Side-chain changes in a minibinder against a Listeria DUF2577 family protein

The target is a DUF2577 family protein from Listeria, or possibly one domain of it.

Target sequence: MKRQIQQIVMGIMQTSGSADFIPALVVSDTPLRIKIKDNDKLILEDEQLILSETVSEKALASGDSVMLGQLQGGQQFFVIDKIAR

Starting binder, the first baseline: SDAEIRLYKQLIETTKILLAELEYRVSELGEDTPENYKLLYLMRKVIRLAKKVVKGEATEEEIFNLKVAAFSVVMRIMN

Computed backbone of the complex, before any changes:
């Protein structure tokens, strides 16, 4: 059942009509800096990042993978959760 | 599209099964941790919002919130 819901949700994350969901890498935890994968020149920090309650409860570390959410046209990224290893 | 609607319907049904299992664990097996209450809340939110998507009544913001909640459910379950 866990693998089944994982596959369903991953399929849903790729559906059109809402926001871009983008994998990213934590490059620094203090201050928090996150690099979008496949774009070495786009590093997000400070007011560009909005943490979920889930992520706020976890200690992000350099090297962690996270999923970002962005509403179309927005300049801010919501850090949704760490991506499980 | 019809394929996307099927995915949301599958999400509803699968999340209902997992919700019932977690409700049993919390109520009958004493697993009433703060983490489990957060997961119950998220599963209920997923079902509520996914039903709105299937009915064609969800806003873009509601679809975004649904995807966030659904992803969080998966990540918490997989840990």
């Amino acid at each position: 059942m866990k693998r089944q819901i994982q596959q369903i949700v991953m399929g849903i994350m790729q559906t059109s009509g809402s926001a871009d969901f983008i994998p990213a890498l934590v490059v620094s935890d203090t201050p928090l800096r996150i690099k979008i994968k496949d774009n070495d020149k786009l590093i997000l920090e400070d007011e560009q990042l909005i943490l979920s309650e889930t992520v706020s409860e976890k200690a992000l570390a350099s090297g962690d993978s996270v999923m970002l959410g962005q509403l179309q046209g927005g300049q801010q990224f919501f850090v949704i959760d760490k991506i499980a290893r | 599209s019809d394929a996307e609607i099927r995915l949301y319907k599958q999400l509803i049904e699968t999340t209902k099964i997992l919700l019932a299992e977690l409700e049993y664990r919390v109520s009958e097996l004493g697993e009433d941790t703060p983490e489990n209450y957060k997961l119950l809340y998220l599963m209920r939110k997923v079902i509520r919002l996914a039903k709105k998507v299937v009915k064609g009544e969800a806003t873009e913001e509601e679809i975004f919130n649904l995807k966030v909640a659904a992803f969080s459910v998966v990540m918490r379950i997989m840990n």

Every structure and binding outcome described here is a computational prediction, not a measurement.

1. The first mutant is E4D/V74A. Binder Glu4, in helix 1, touches target Thr15 and hydrogen-bonds to the Ser16 backbone; Val74, in helix 3, meets target Ile5, Gln6 and Val9. Predicted binding is about the same, and the baseline stays. Asp4 keeps only Thr15, Ala74 keeps only Val9, and binder Met78 leaves target Lys2, so the lost contacts probably contribute little.

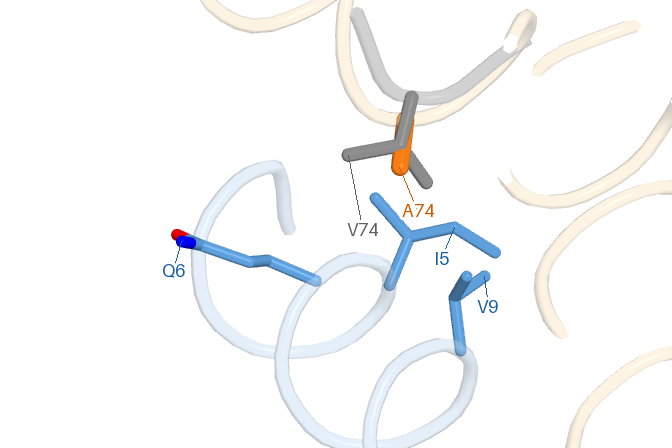
V74A beside target Ile5, Gln6 and Val9, with the old side chain gray, the new one orange and target residues blue. Dashes in these pictures mark polar contacts in a single prediction; the text follows the consensus of the predictions, so the two can differ.

2. I63V/M78A shortens Ile63, which grazes target Ser18 from helix 3, and Met78, which rests on target Lys2 from the terminal loop. The modelled interface deteriorates, and the mutant is dropped. Its placement is uncertain, and two such peripheral contacts do not readily explain the loss.

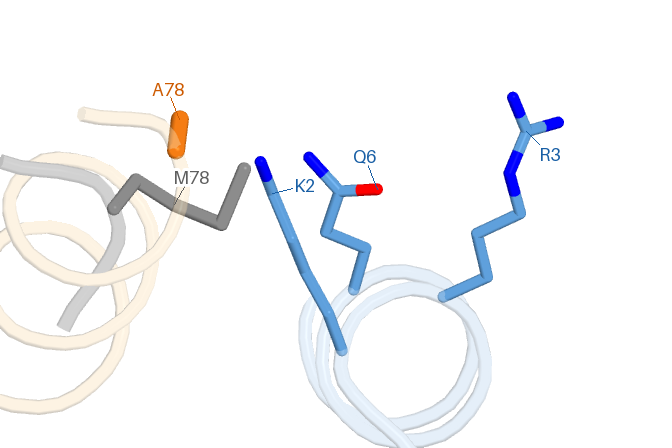
M78A near target Lys2, Arg3 and Gln6.

3. In Y8E/F71M/V74L, helix 1 gives up Tyr8, which contacts target Ile12 and hydrogen-bonds to Thr15. Helix 3 exchanges Val74, against the target's N-terminal helix, and Phe71, amid target Met10, Met13, Met67, Ile80 and Asp81. The mutant is inferior by the score and is set aside. It has no reliable docking model, but removing two aromatic rings from largely nonpolar surroundings could plausibly be costly.

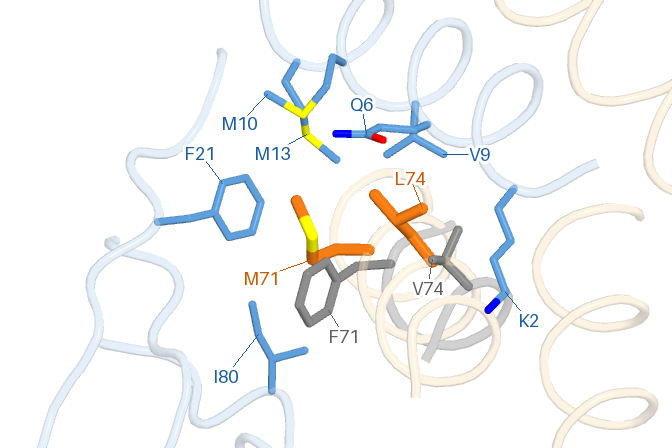
F71M and V74L with target Gln6, Val9, Met10, Met13 and Ile80.

4. L11K/V68I alters Leu11, which faces target Ile5, Ile8 and Ile12 from helix 1, and Val68, which meets target Ile80 from helix 3. Predicted binding is weaker, so neither change is kept. The new contacts are unresolved. I suspect the lysine, since those isoleucines offer nothing to compensate a buried charge.

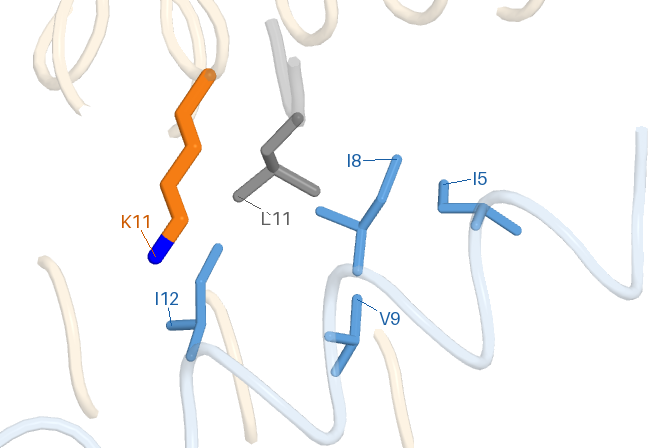
L11K overlaid on the baseline pose, with target Ile5, Ile8, Val9 and Ile12.

5. E4Q/E60Q neutralizes two binder glutamates: Glu4, bonded to the backbone of target Ser16, and Glu60 in helix 3, bonded to that of Ser18. The mutant is level by the score and the baseline stands, although the prediction cannot place it with confidence. Glutamine can also accept a hydrogen bond, so neither charge may be essential.

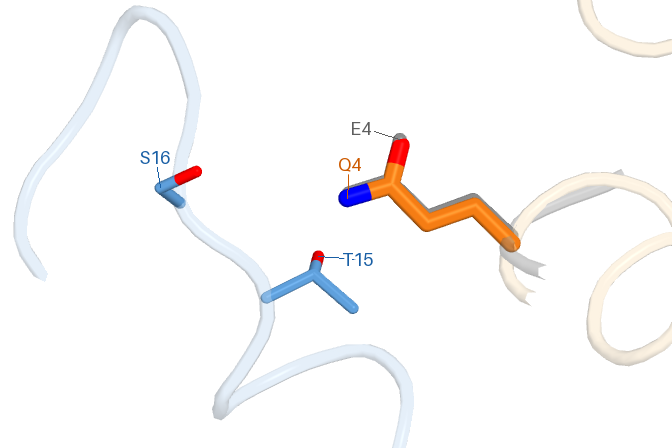
E4Q next to target Thr15 and Ser16.

6. E4D/A70V again shortens Glu4, beside target Thr15 and Ser16, and enlarges Ala70, which touches target Val9 from helix 3. The modelled interface deteriorates and the pair is discarded. No dependable geometry emerges. Since E4D was tolerated in mutant 1, the likelier problem is a branched valine crowding the space against target Val9.

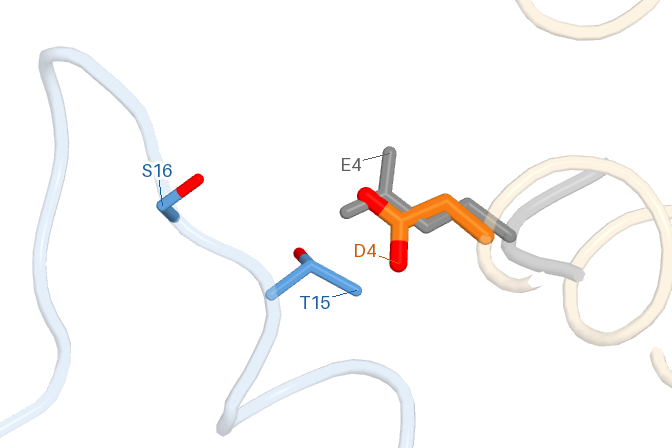
E4D next to target Thr15 and Ser16.

7. F64H/V74I makes two changes in helix 3. Phe64 lies across target Ala19, Phe21, Gly69, Leu71 and Phe78, while Val74 contacts target Ile5, Gln6 and Val9. Predicted binding weakens, and the baseline is retained. The binding mode is unclear. A smaller, polar imidazole should suit that greasy strand surface poorly, though extra bulk at 74 may contribute.

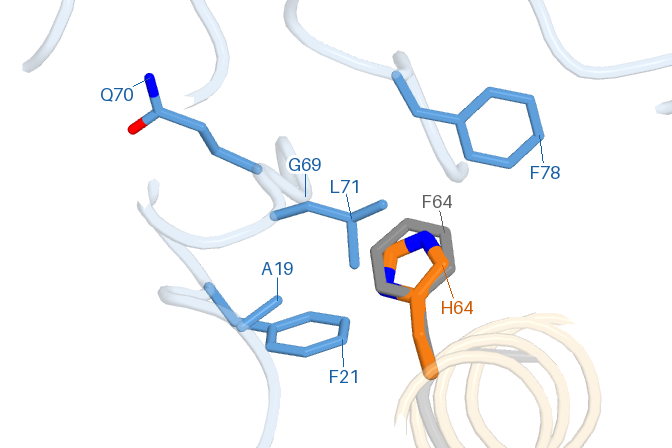
F64H superimposed on the baseline pose, with target Ala19, Phe21, Gly69, Leu71 and Phe78.

8. L11R/L18V replaces two helix 1 leucines, Leu11 against target Ile5, Ile8 and Ile12, and Leu18 against Met1 and Ile5. This mutant is inferior by the score and goes no further. Its contacts cannot be trusted, but the result echoes L11K and suggests that a positive charge is unwelcome at 11. The shorter valine could also lose packing.

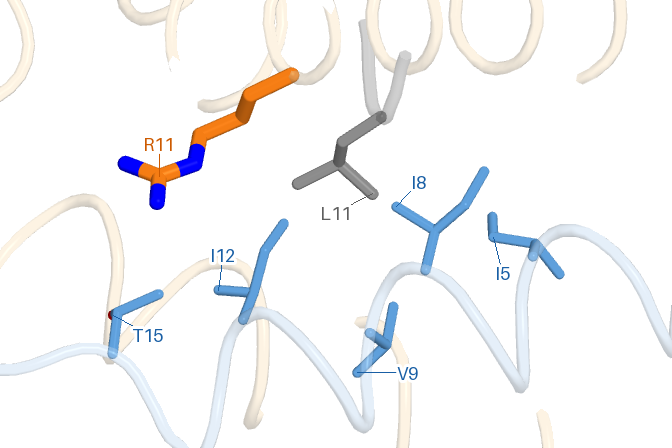
L11R laid onto the baseline pose, with target Ile5, Ile8, Ile12 and Thr15.

9. L7F/L18A also acts on helix 1, where Leu7 covers target Gly11 and Ile12 and Leu18 reaches Met1 and Ile5. The modelled interface deteriorates, leaving the baseline in place. Without a settled pose, I can only suggest that the ring fits awkwardly against the target helix or that alanine leaves a gap.

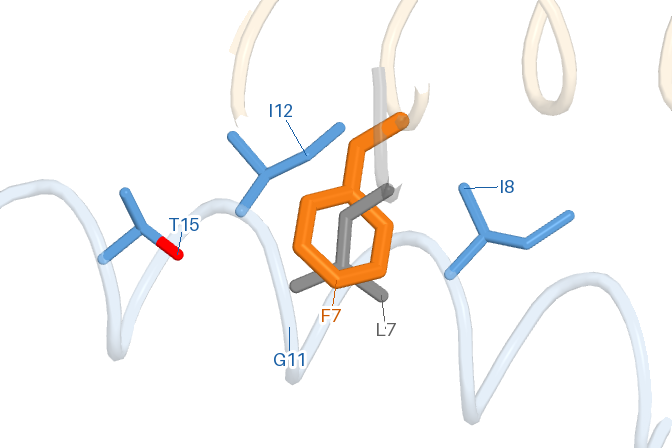
L7F facing target Ile8, Gly11, Ile12 and Thr15.

10. V68I/V74A/I77V changes Val68, on target Ile80, Val74, on Ile5, Gln6 and Val9, and the loop residue Ile77, on target Lys2. Predicted binding is essentially unchanged, and the mutant is not adopted. Ile68 still meets Ile80, Ala74 retains only Val9, Val77 brushes Lys2 and Ile5, and binder Met78 picks up target Gln6. Isoleucine seems acceptable at 68, which strengthens the case against Lys11 in mutant 4.

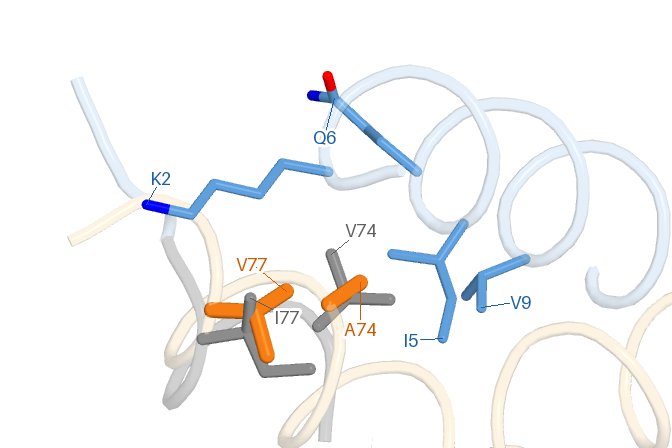
V74A and I77V alongside target Lys2, Ile5, Gln6 and Val9.

11. E60G/V68I/F71Y falls entirely in helix 3. Glu60 bonds to target Ser18, Val68 touches Ile80, and Phe71 sits among the target's three methionines, Ile80 and Asp81. By the score the mutant is inferior, and it is rejected. The arrangement is uncertain. Glycine may loosen the helix as well as forfeit a hydrogen bond, and the tyrosine hydroxyl may be hard to bury.

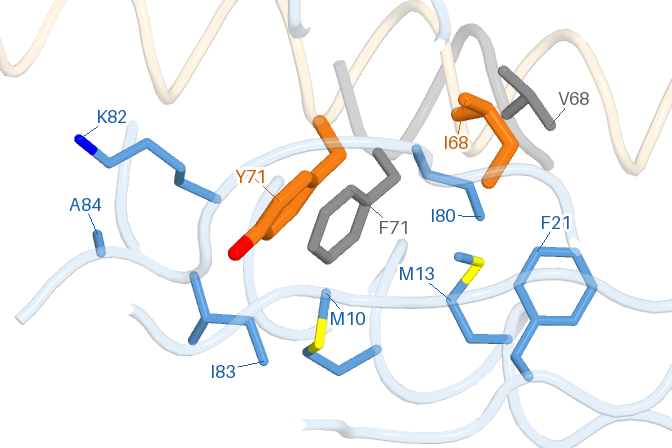
F71Y and V68I overlaid on the baseline pose, with target Met10, Met13, Phe21 and Ile80.

12. L7H/Q10I/I63K replaces Leu7, over target Gly11 and Ile12, Gln10, against Ile8 from the same binder helix, and Ile63, at the fringe near target Ser18. Predicted binding is weaker and the baseline holds. With three changes and no trustworthy model of the complex, the cause remains open.

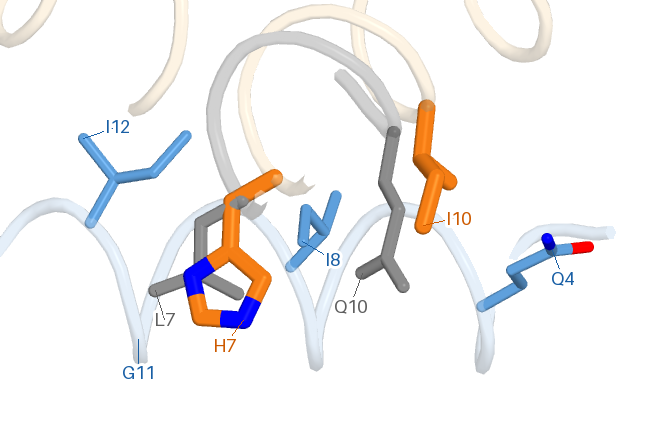
L7H and Q10I opposite target Gln4, Ile8, Gly11 and Ile12.

13. L7F/V74I enlarges Leu7 and Val74, which touch the target's N-terminal helix at Gly11 and Ile12 and at Ile5, Gln6 and Val9, respectively. The modelled interface deteriorates, so both are left behind. The mutant cannot be positioned reliably. Crowding is a reasonable guess, since each change has already appeared in an inferior mutant, but neither has been tested alone.

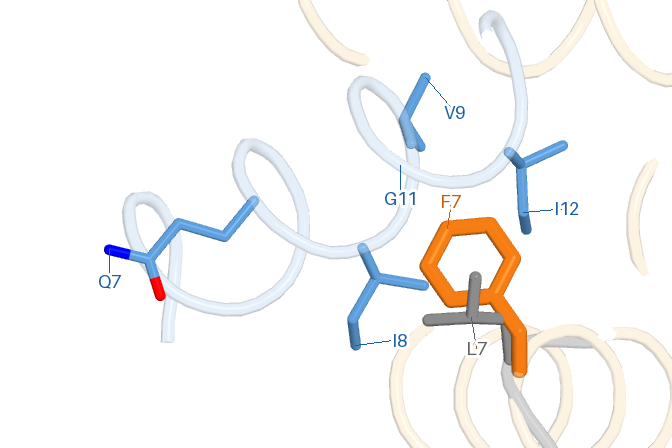
L7F superimposed on the baseline pose, with target Ile8, Gly11 and Ile12.

14. T14L/K67I/V74S spans helices 1 and 3. Thr14 contacts target Met1, Ile5 and Ile8; Lys67 lies along Ile12, Met13 and Phe21 and hydrogen-bonds to Thr15; Val74 meets Ile5, Gln6 and Val9. Predicted binding is much stronger, and this becomes the baseline. The binder shifts, bringing Leu14 onto target Gly11 and Ile12. Ile67 keeps the nonpolar contacts without the hydrogen bonds, while Ser74 touches Gln6 and Val9 and makes a backbone hydrogen bond with Gln6. Binder Gln10 gains target Thr15, Ile17 and Leu18 gain Ile8, Glu4 disengages, and Leu7 leaves Ile12. Better hydrophobic matching at 14 and 67, with less bulk at 74, may allow closer seating, but the contributions cannot be separated.

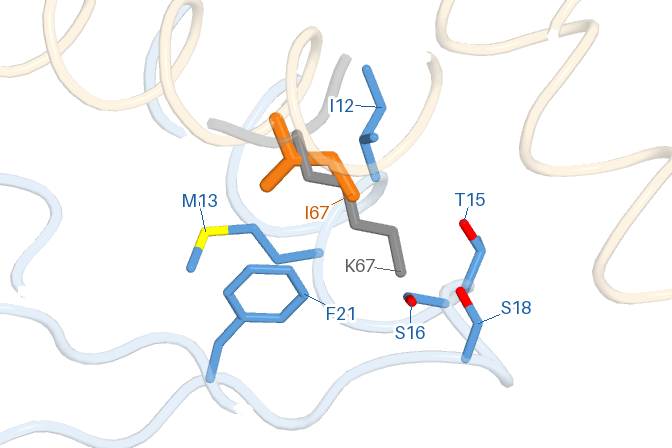
K67I among target Ile12, Met13, Thr15 and Phe21.

15. L7R/M75Q follows. In the shifted baseline, Leu7 touches target Thr15, and Met75 in helix 3 touches Ile83 and Ala84. The modelled interface improves, and both changes are carried forward. Arg7 maintains the Thr15 contact, while Gln75 stays against Ala84 and hydrogen-bonds to its backbone. Long, flexible side chains with polar tips probably suit these interface edges, although the gain belongs to the pair.

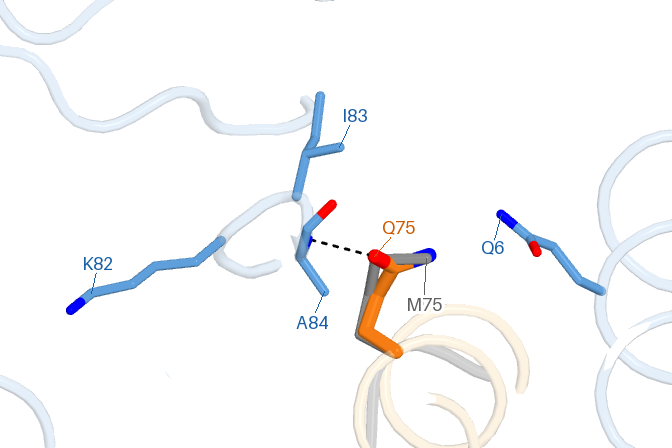
M75Q near target Lys82, Ile83 and Ala84.

16. F71V/M78K changes Phe71, now against target Met13, Met67, Ile80 and Asp81, and Met78, now on target Gln6. Predicted binding is much weaker, and the mutant is abandoned. No clear pose is found. Valine probably leaves a cavity where the ring sat, consistent with the losses in mutants carrying methionine or tyrosine there. Lys78 might also be repelled by the target's basic N-terminus.

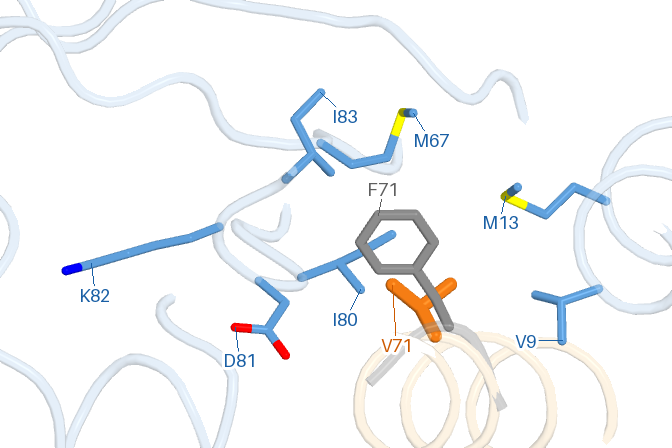
F71V surrounded by target Val9, Met13, Met67, Ile80 and Asp81.

17. E21L/K38I removes two binder charges. Glu21 in helix 1 touches target Ile5, and Lys38 in helix 2 forms a salt bridge with target Glu57. The mutant is superior by the score and takes over as the baseline. Leu21 makes no persistent target contact, and Ile38 rests against target Thr54. Binder Arg7 moves onto target Gly11 and Ile12, bonding to the Gly11 backbone, while Arg7, Gln10 and Leu11 all release Thr15. The new packing may outweigh the salt bridge, and Leu21 may act indirectly, but the contacts do not settle it.

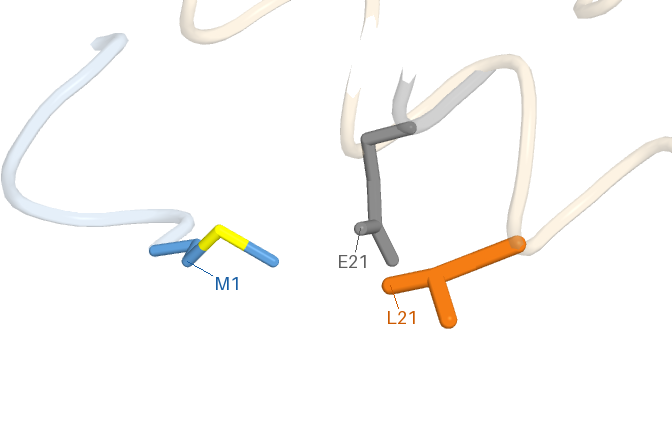
E21L near target Met1, with the previous binder laid onto the mutant's pose.

18. V54I/L66Y enlarges Val54 in helix 2 and Leu66 in helix 3, neither of which consistently touches the target. The modelled interface deteriorates sharply, and the baseline is kept. The docking becomes uncertain, and direct contacts offer no explanation. The larger side chains may disturb the packing of the binder's own helices.

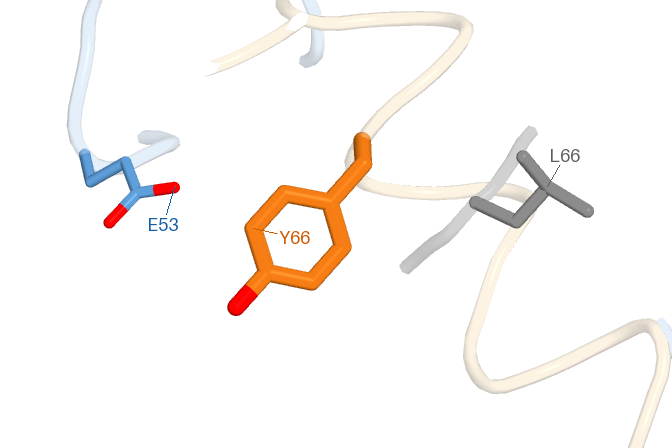
L66Y overlaid on the baseline pose, with target Glu53.

The best design overall is mutant 17, which differs from the start by L7R/T14L/E21L/K38I/K67I/V74S/M75Q. Its predicted binding is much stronger than the starting binder's, and its interface is modelled with confidence.

Final sequence: SDAEIRRYKQLIELTKILLALLEYRVSELGEDTPENYILLYLMRKVIRLAKKVVKGEATEEEIFNLIVAAFSVSQRIMN

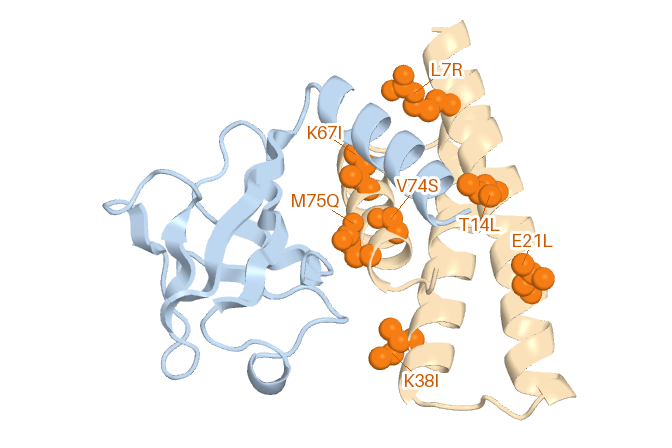
The whole final complex, with the target pale blue, the binder pale orange and side chains that differ from the start as orange spheres.

For this target, the predictions favor a hydrophobic center built from binder helices 1 and 3. Tyr8, Leu11, Leu14, Ile17 and Leu18 line the target's N-terminal helix, covering Met1, Ile5, Ile8 and Ile12. Phe64 spreads over target Ala19, Phe21, Gly69, Leu71 and Phe78, with Val68 on Phe78 and Ile80. Aliphatic Ile67 meets target Ile12, Met13 and Phe21, and Phe71 fills the space among Val9, Met13, Met67 and Ile80. Small residues appear to suit binder positions 70 and 74, close against the target helix.

Around this center, the models favor polar side chains with definite partners. Binder Arg7 bonds to the backbone of target Gly11, and Gln75 to that of Ala84. Tyr41 and Lys45 engage target Glu53, while Ser72 and Arg76 engage Asp81. Nonpolar Ile38 and Leu42 cover target Thr54.

The predictions argue against a positive charge at binder position 11, replacing Phe64 or Phe71, trimming Leu18, and adding bulk at 70, 74 or the noncontacting 54/66 pair. Every mutant combines several changes, so these preferences for single positions remain inferences.